The target is the transglycosylase SLT domain-containing protein from Desulfomonile tiedjei.

Target sequence: MIRGVTLALGLYLAIATGSANAAPRYNPDALVICAQIISELTEGRLNTKDAEAISLAIAEAANKTFGSVTAGDMWLYMAIAYIESGFKVNVINYQNCRGMFQIHAPSWASKFGVRYAELLNPRTNAEIGIRVFKYYLGLYKHIIPTLSAYNSDHPRAATGYAYAVLNIRKKIMKRYIEIYRSLHESRRAMVID

Starting minibinder sequence: MSKEKKEKILKLVDEILDQLEEMLKDDDFNWDIAQELAKALDFNWEGDDEGFMKQVKKIKKKK

Predicted structure:
Amino acid sequence: MIRGVTLALGLYLAIATGSANAAPRYNPDALVICAQIISELTEGRLNTKDAEAISLAIAEAANKTFGSVTAGDMWLYMAIAYIESGFKVNVINYQNCRGMFQIHAPSWASKFGVRYAELLNPRTNAEIGIRVFKYYLGLYKHIIPTLSAYNSDHPRAATGYAYAVLNIRKKIMKRYIEIYRSLHESRRAMVID
Amino acid sequence: MSKEKKEKILKLVDEILDQLEEMLKDDDFNWDIAQELAKALDFNWEGDDEGFMKQVKKIKKKK
Repeated sequence: MIRGVTLALGLYLAIATGSANAAPRYNPDALVICAQIISELTEGRLNTKDAEAISLAIAEAANKTFGSVTAGDMWLYMAIAYIESGFKVNVINYQNCRGMFQIHAPSWASKFGVRYAELLNPRTNAEIGIRVFKYYLGLYKHIIPTLSAYNSDHPRAATGYAYAVLNIRKKIMKRYIEIYRSLHESRRAMVID
Repeated sequence: MSKEKKEKILKLVDEILDQLEEMLKDDDFNWDIAQELAKALDFNWEGDDEGFMKQVKKIKKKK
């Protein structure tokens, strides 16, 4: 059994019952693996409950913003949050970028109808952060200029940031596959019986 | 679903995981293909065998 993979029953049920007329476009079982990876990336600073809540907040934000979320989408958003804050929810930098997605409050709070203080709430932060990502994706179409603009408001000014995010996404992907394979081997044993 | 069909799906999952691991060895792997493979894993994880097989078929057509 992989330590730290367990989701609280309430969290899992909330995901499963979150559908309106069709199932929500986020994968509840991918949230288990993603929460474990968040716990590993924070080296135990976040307890299991907080890692699961962050995984859910990101998936809910992605589903609300794009209508769906896949494991691959989760890896990207987790990489952004990792680079921006290490998943710290109560951080404000010298430019008033707030929370785990480091949202520049002066630029975005009024546009999205939120108060600066609300950007320290992890669910709101993830929602606004992924909406900011969508805004730049709509302008620039491709991942490198989108990520550069997320950091710098310019499609070419922060390509180093973009590559750093993509490198972390690759590490998250690698770990995800390792956990998935371990769980798949356990499920195979059950099917063979 | 038959035991034979379940075993076929398990083998396809192994192949997908192997392909993703091989892609990770390449510094410049095709992210779009990786995303489509990951989506198949999502269907498999949910127990949606029909969605999984459709997704695998879709990936083979894109090659």

All structures and binding outcomes here are computed predictions, and none is measured in an experiment.

## Variant 1: L24->Q

For the L24->Q variant, binding to the target probably deteriorates sharply. In the starting design, our baseline, L24 sits on the binder's first helix and rests against target K170, M173 and K174. Methionine and the carbon stems of lysines offer a greasy surface, which a polar amide presumably suits poorly. The variant has no reliable pose, so its contacts cannot be read.

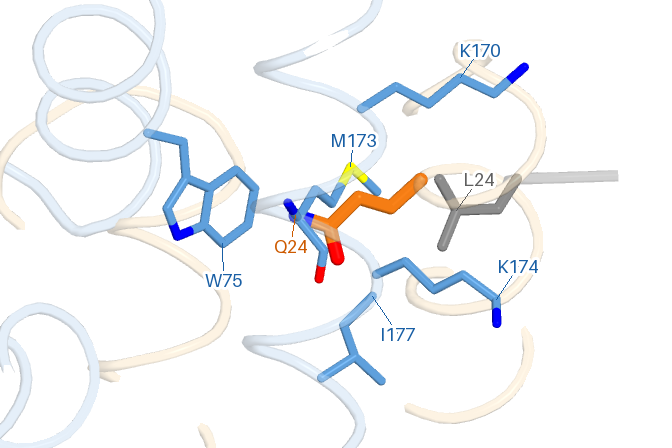
L24->Q laid onto the earlier design's pose, with the old side chain gray, the new one orange, and target residues, including K170, M173 and K174, blue. Dashes in these pictures mark polar contacts in a single prediction; the text counts only contacts that most of the models share.

## Variant 2: W31->A

Under W31->A, predicted affinity goes down steeply. W31, on the binder's second helix, lies against target W75, R169 and M173, whereas alanine only grazes R169. The likely cost is the broad surface that a tryptophan ring covers and a methyl group leaves bare.

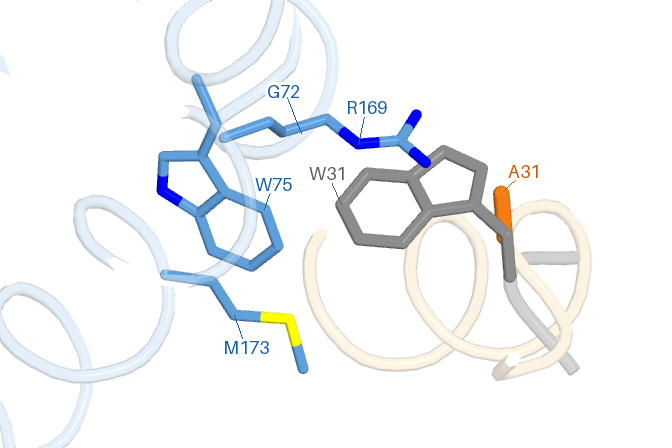
W31->A with target G72, W75, R169 and M173.

## Variant 3: W31->L

The swap is W31->L, and the verdict is a large predicted loss. Leucine keeps contact with target R169 but loses W75 and M173. A new contact between binder W45 and target N27 does not compensate. Hydrophobic character alone appears insufficient at position 31 without the reach or flat shape of tryptophan.

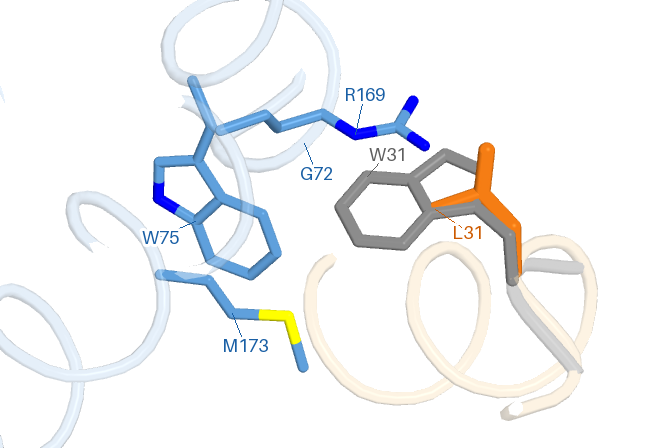
W31->L with target G72, W75, R169 and M173.

## Variant 4: L41->H

With L41->H, binding probably becomes much weaker. L41, on the second helix, holds target Y180 in two ways, by packing against it and through a backbone hydrogen bond. Histidine yields no dependable placement of the binder. Its polar, rigid ring may be a poor substitute for leucine beside this tyrosine.

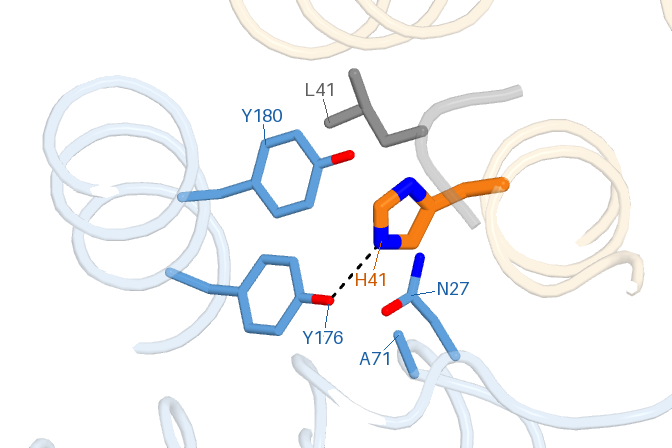
L41->H with target N27, A71, Y176 and Y180.

## Variant 5: A34->R

Under A34->R, computed affinity falls a long way. A34, also on the second helix, only brushes target M173, and the arginine variant cannot be placed with confidence. A long, charged side chain plausibly crowds the area around M173, on which binder L24 and W31 both rest. A residue with little contact is not necessarily free to change.

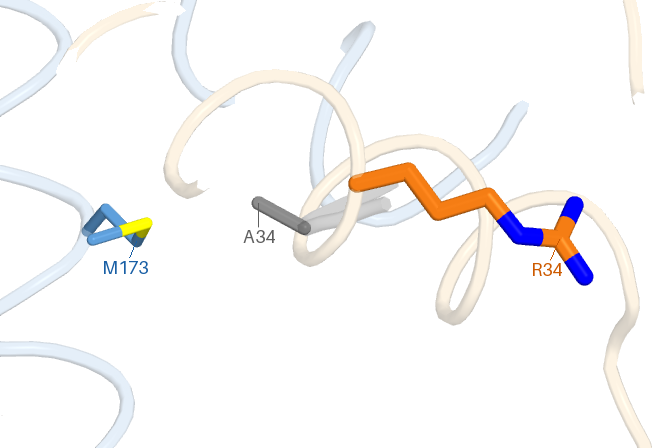
A34->R with target M173.

## Variant 6: W31->Q

For W31->Q, the verdict is a heavy predicted loss. Glutamine forms a hydrogen bond to target R169 but gives up the tryptophan's packing on W75, R169 and M173. Binder W45 again picks up target N27. Alanine, leucine and glutamine all lose W75 and M173, which suggests that covering this pair matters more than any kind of contact with R169.

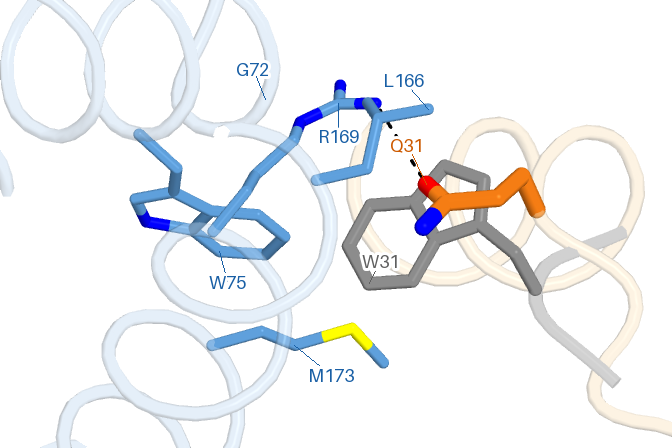
W31->Q with target G72, W75, L166, R169 and M173.

## Variant 7: L41->A

For the L41->A variant, binding probably deteriorates badly. No trustworthy pose remains to compare with leucine's hold on target Y180. Alanine has the same backbone groups and favors helices, so the missing side-chain bulk is the likely problem. That bulk may be what seats the backbone for its hydrogen bond.

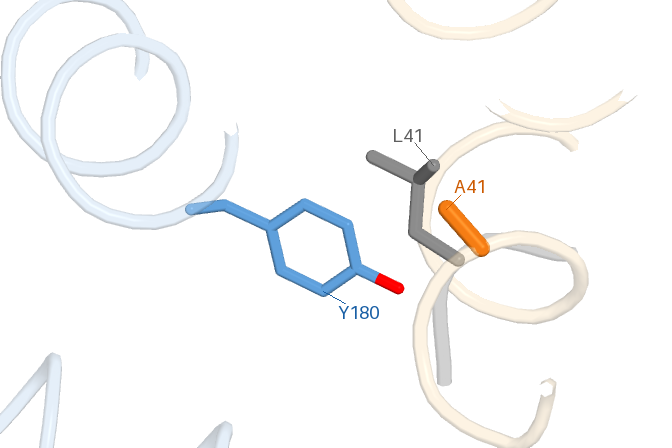
L41->A with target Y180.

## Variant 8: W45->L

Under W45->L, predicted affinity goes up. W45, on the second helix, packs against target D29, Y180, L183 and R187, with a hydrogen bond to D29 and a backbone hydrogen bond to Y180. Leucine makes neither bond and settles against D29, A30 and Y180.

The contacts do not explain the gain, though the bulky ring may fit this site awkwardly despite touching more of it. W45->L is carried forward as the new baseline.

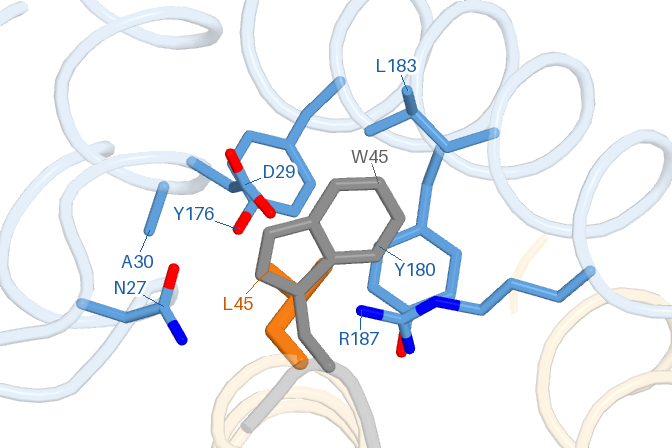
W45->L with target residues including D29, A30, Y180, L183 and R187.

## Variant 9: L41->F

The swap is L41->F, and the verdict is a large predicted loss. Phenylalanine still lies against target Y180, but the backbone hydrogen bond disappears. Binder A34 gains packing on target M173, while binder L10 loses its backbone hydrogen bond to H184 and its contact with V191. Such scattered changes suggest that the larger ring shifts the way the binder sits.

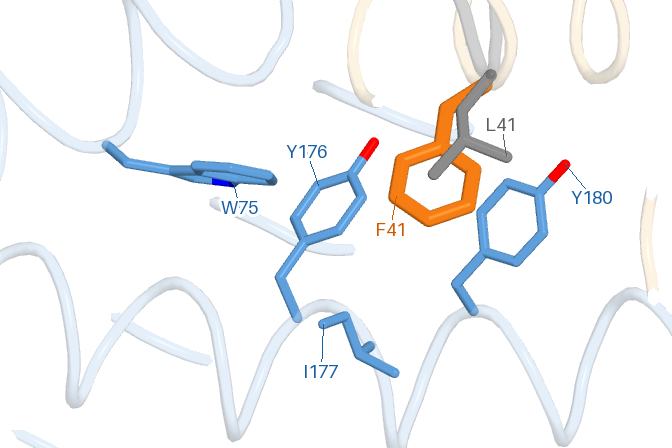
L41->F with target W75, Y176, I177 and Y180.

## Variant 10: L45->K

With L45->K, binding probably stays about the same. Lysine leaves leucine's partners, target D29, A30 and Y180, to lie against N27 and hydrogen bond to the backbone of R25. The backbones of binder L41 and N44 gain hydrogen bonds to N27, while binder L20 loses M173 and binder E46 loses N27.

Since lysine does about as well as leucine, the earlier gain may owe more to removing tryptophan than to leucine's own contacts. The baseline keeps L45.

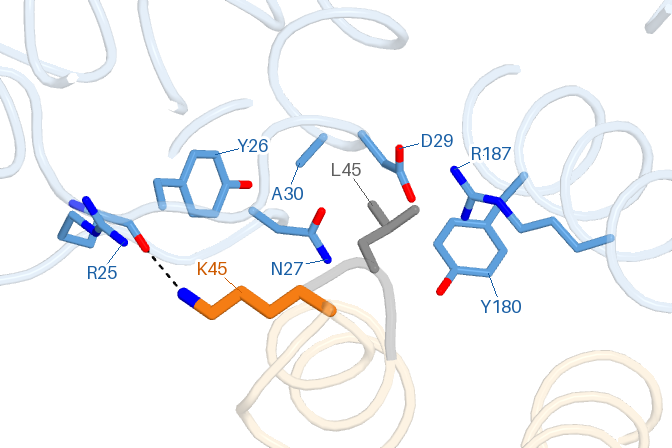
L45->K with target residues including R25, N27, D29, A30 and Y180.

## Variant 11: L41->Y

Under L41->Y, expected affinity drops sharply. Leucine's packing and backbone bond at target Y180 give way to a complex too uncertain to interpret. Histidine, alanine, phenylalanine and tyrosine all fare far worse here, so the site appears to need a medium-sized, nonaromatic hydrophobic side chain.

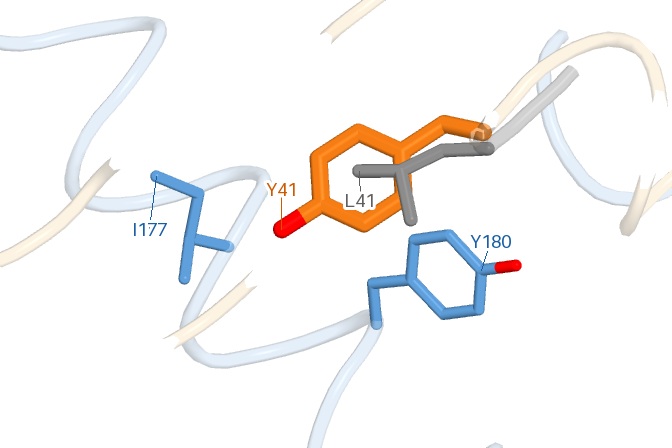
L41->Y with target I177 and Y180.

## Variant 12: D18->E

For D18->E, the predicted verdict is neutral. D18, on the first helix, forms a salt bridge with target R181. Glutamate has the same charge but is a carbon longer, and it hardly meets R181. Elsewhere, binder D26 gains a backbone hydrogen bond to target K170. The salt bridge seems dispensable, or its loss is offset, and the baseline stands.

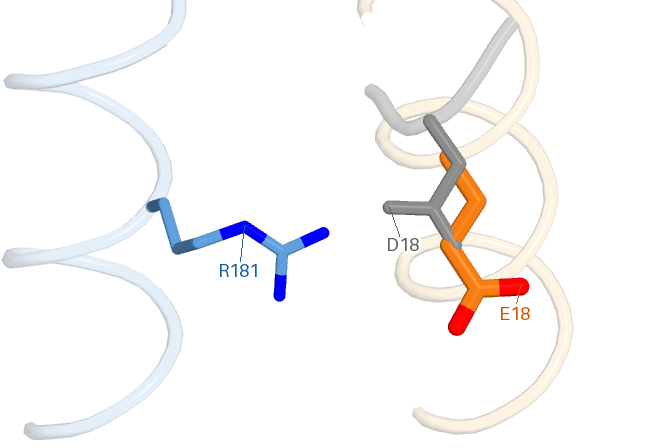
D18->E with target R181.

## Variant 13: L10->Q

For the L10->Q variant, binding probably persists almost unchanged. L10, on the first helix, packs against target H184, R187, R188 and V191 and makes a backbone hydrogen bond to H184. Glutamine retains only the packing on H184. This largely polar stretch of the target may depend less on leucine than the patch under binder L24 does. The baseline keeps L10.

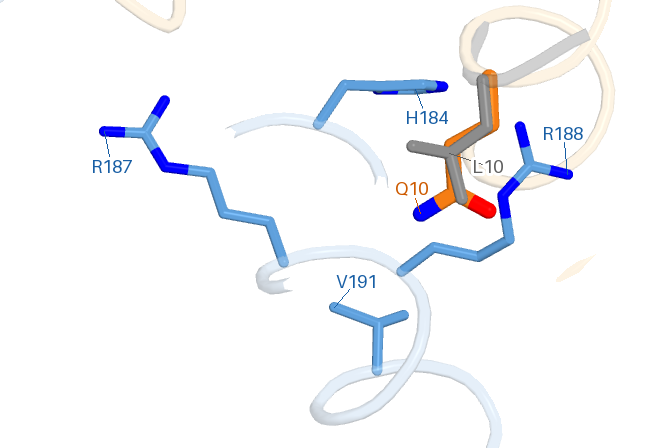
L10->Q with target H184, R187, R188 and V191.

## Variant 14: D18->K

Under D18->K, predicted affinity rises. The salt bridge to target R181 goes, and lysine makes only glancing contact with that arginine. Binder D14 trades its hydrogen bond to H184 for packing, L24 gains I177, and D26 gains a backbone hydrogen bond to K170. Binder L10 loses its backbone bond to H184, and L20 loses M173.

These contacts give no clear explanation, particularly as the D26 bond also appears with glutamate, without benefit. Lysine might relieve repulsion among the binder's nearby acidic residues, such as D14 and E21, which glutamate would not do. D18->K joins the baseline.

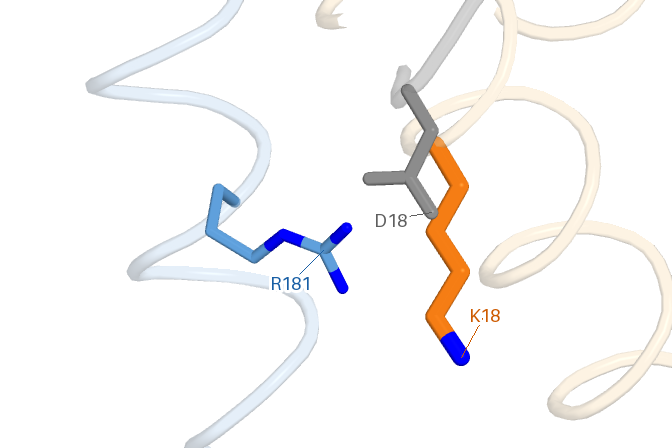
D18->K with target R181.

## Variant 15: D42->E

The swap is D42->E, and the predicted verdict is neutral. D42, on the second helix, hydrogen bonds to the backbone of target A71. Glutamate preserves that bond and adds packing on T70 and A71. Either acid evidently reaches the backbone, and the extra contact brings no clear benefit, so D42 stays.

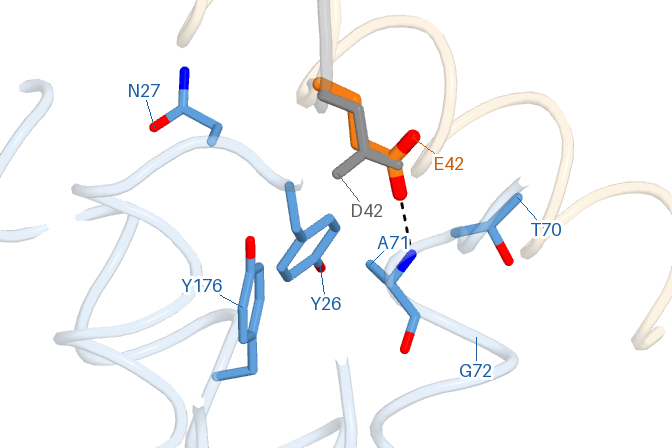
D42->E with target residues including T70, A71 and G72.

## What the predictions favor

The best design carries D18->K/W45->L. It has a confidently modelled interface and is predicted to bind far better than the starting design.

Final sequence: MSKEKKEKILKLVDEILKQLEEMLKDDDFNWDIAQELAKALDFNLEGDDEGFMKQVKKIKKKK

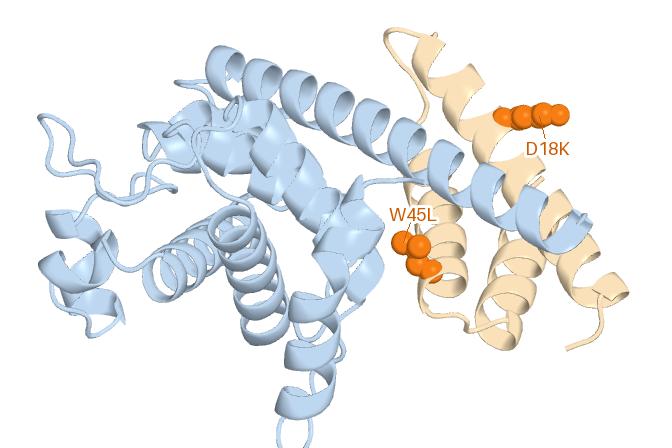
The whole final complex, with the target pale blue, the binder pale orange and the side chains that differ from the start as orange spheres.

The predictions favor keeping three hydrophobic anchors on the binder: leucine at 24 against target K170, M173 and K174; tryptophan at 31 across target W75, R169 and M173; and leucine at 41 on target Y180. Position 34, beside target M173, is probably best kept small, although only arginine is tried there.

Other binder positions allow more freedom. Position 45 favors leucine or lysine over tryptophan, and position 18 favors lysine over either acid. Position 10 accepts leucine or glutamine, and position 42 accepts either acid for the bond to target A71. In the final model, binder D14 and E21 supply the salt bridges to target R181, and D14 also pairs with R188, but neither is tested by a swap.

The changes to avoid are a polar residue at 24, a smaller one at 31, a long charged one at 34, and either a ring or a very small side chain at 41. Added hydrogen bonds or contacts elsewhere do not make up for a disturbed anchor in any of these predictions.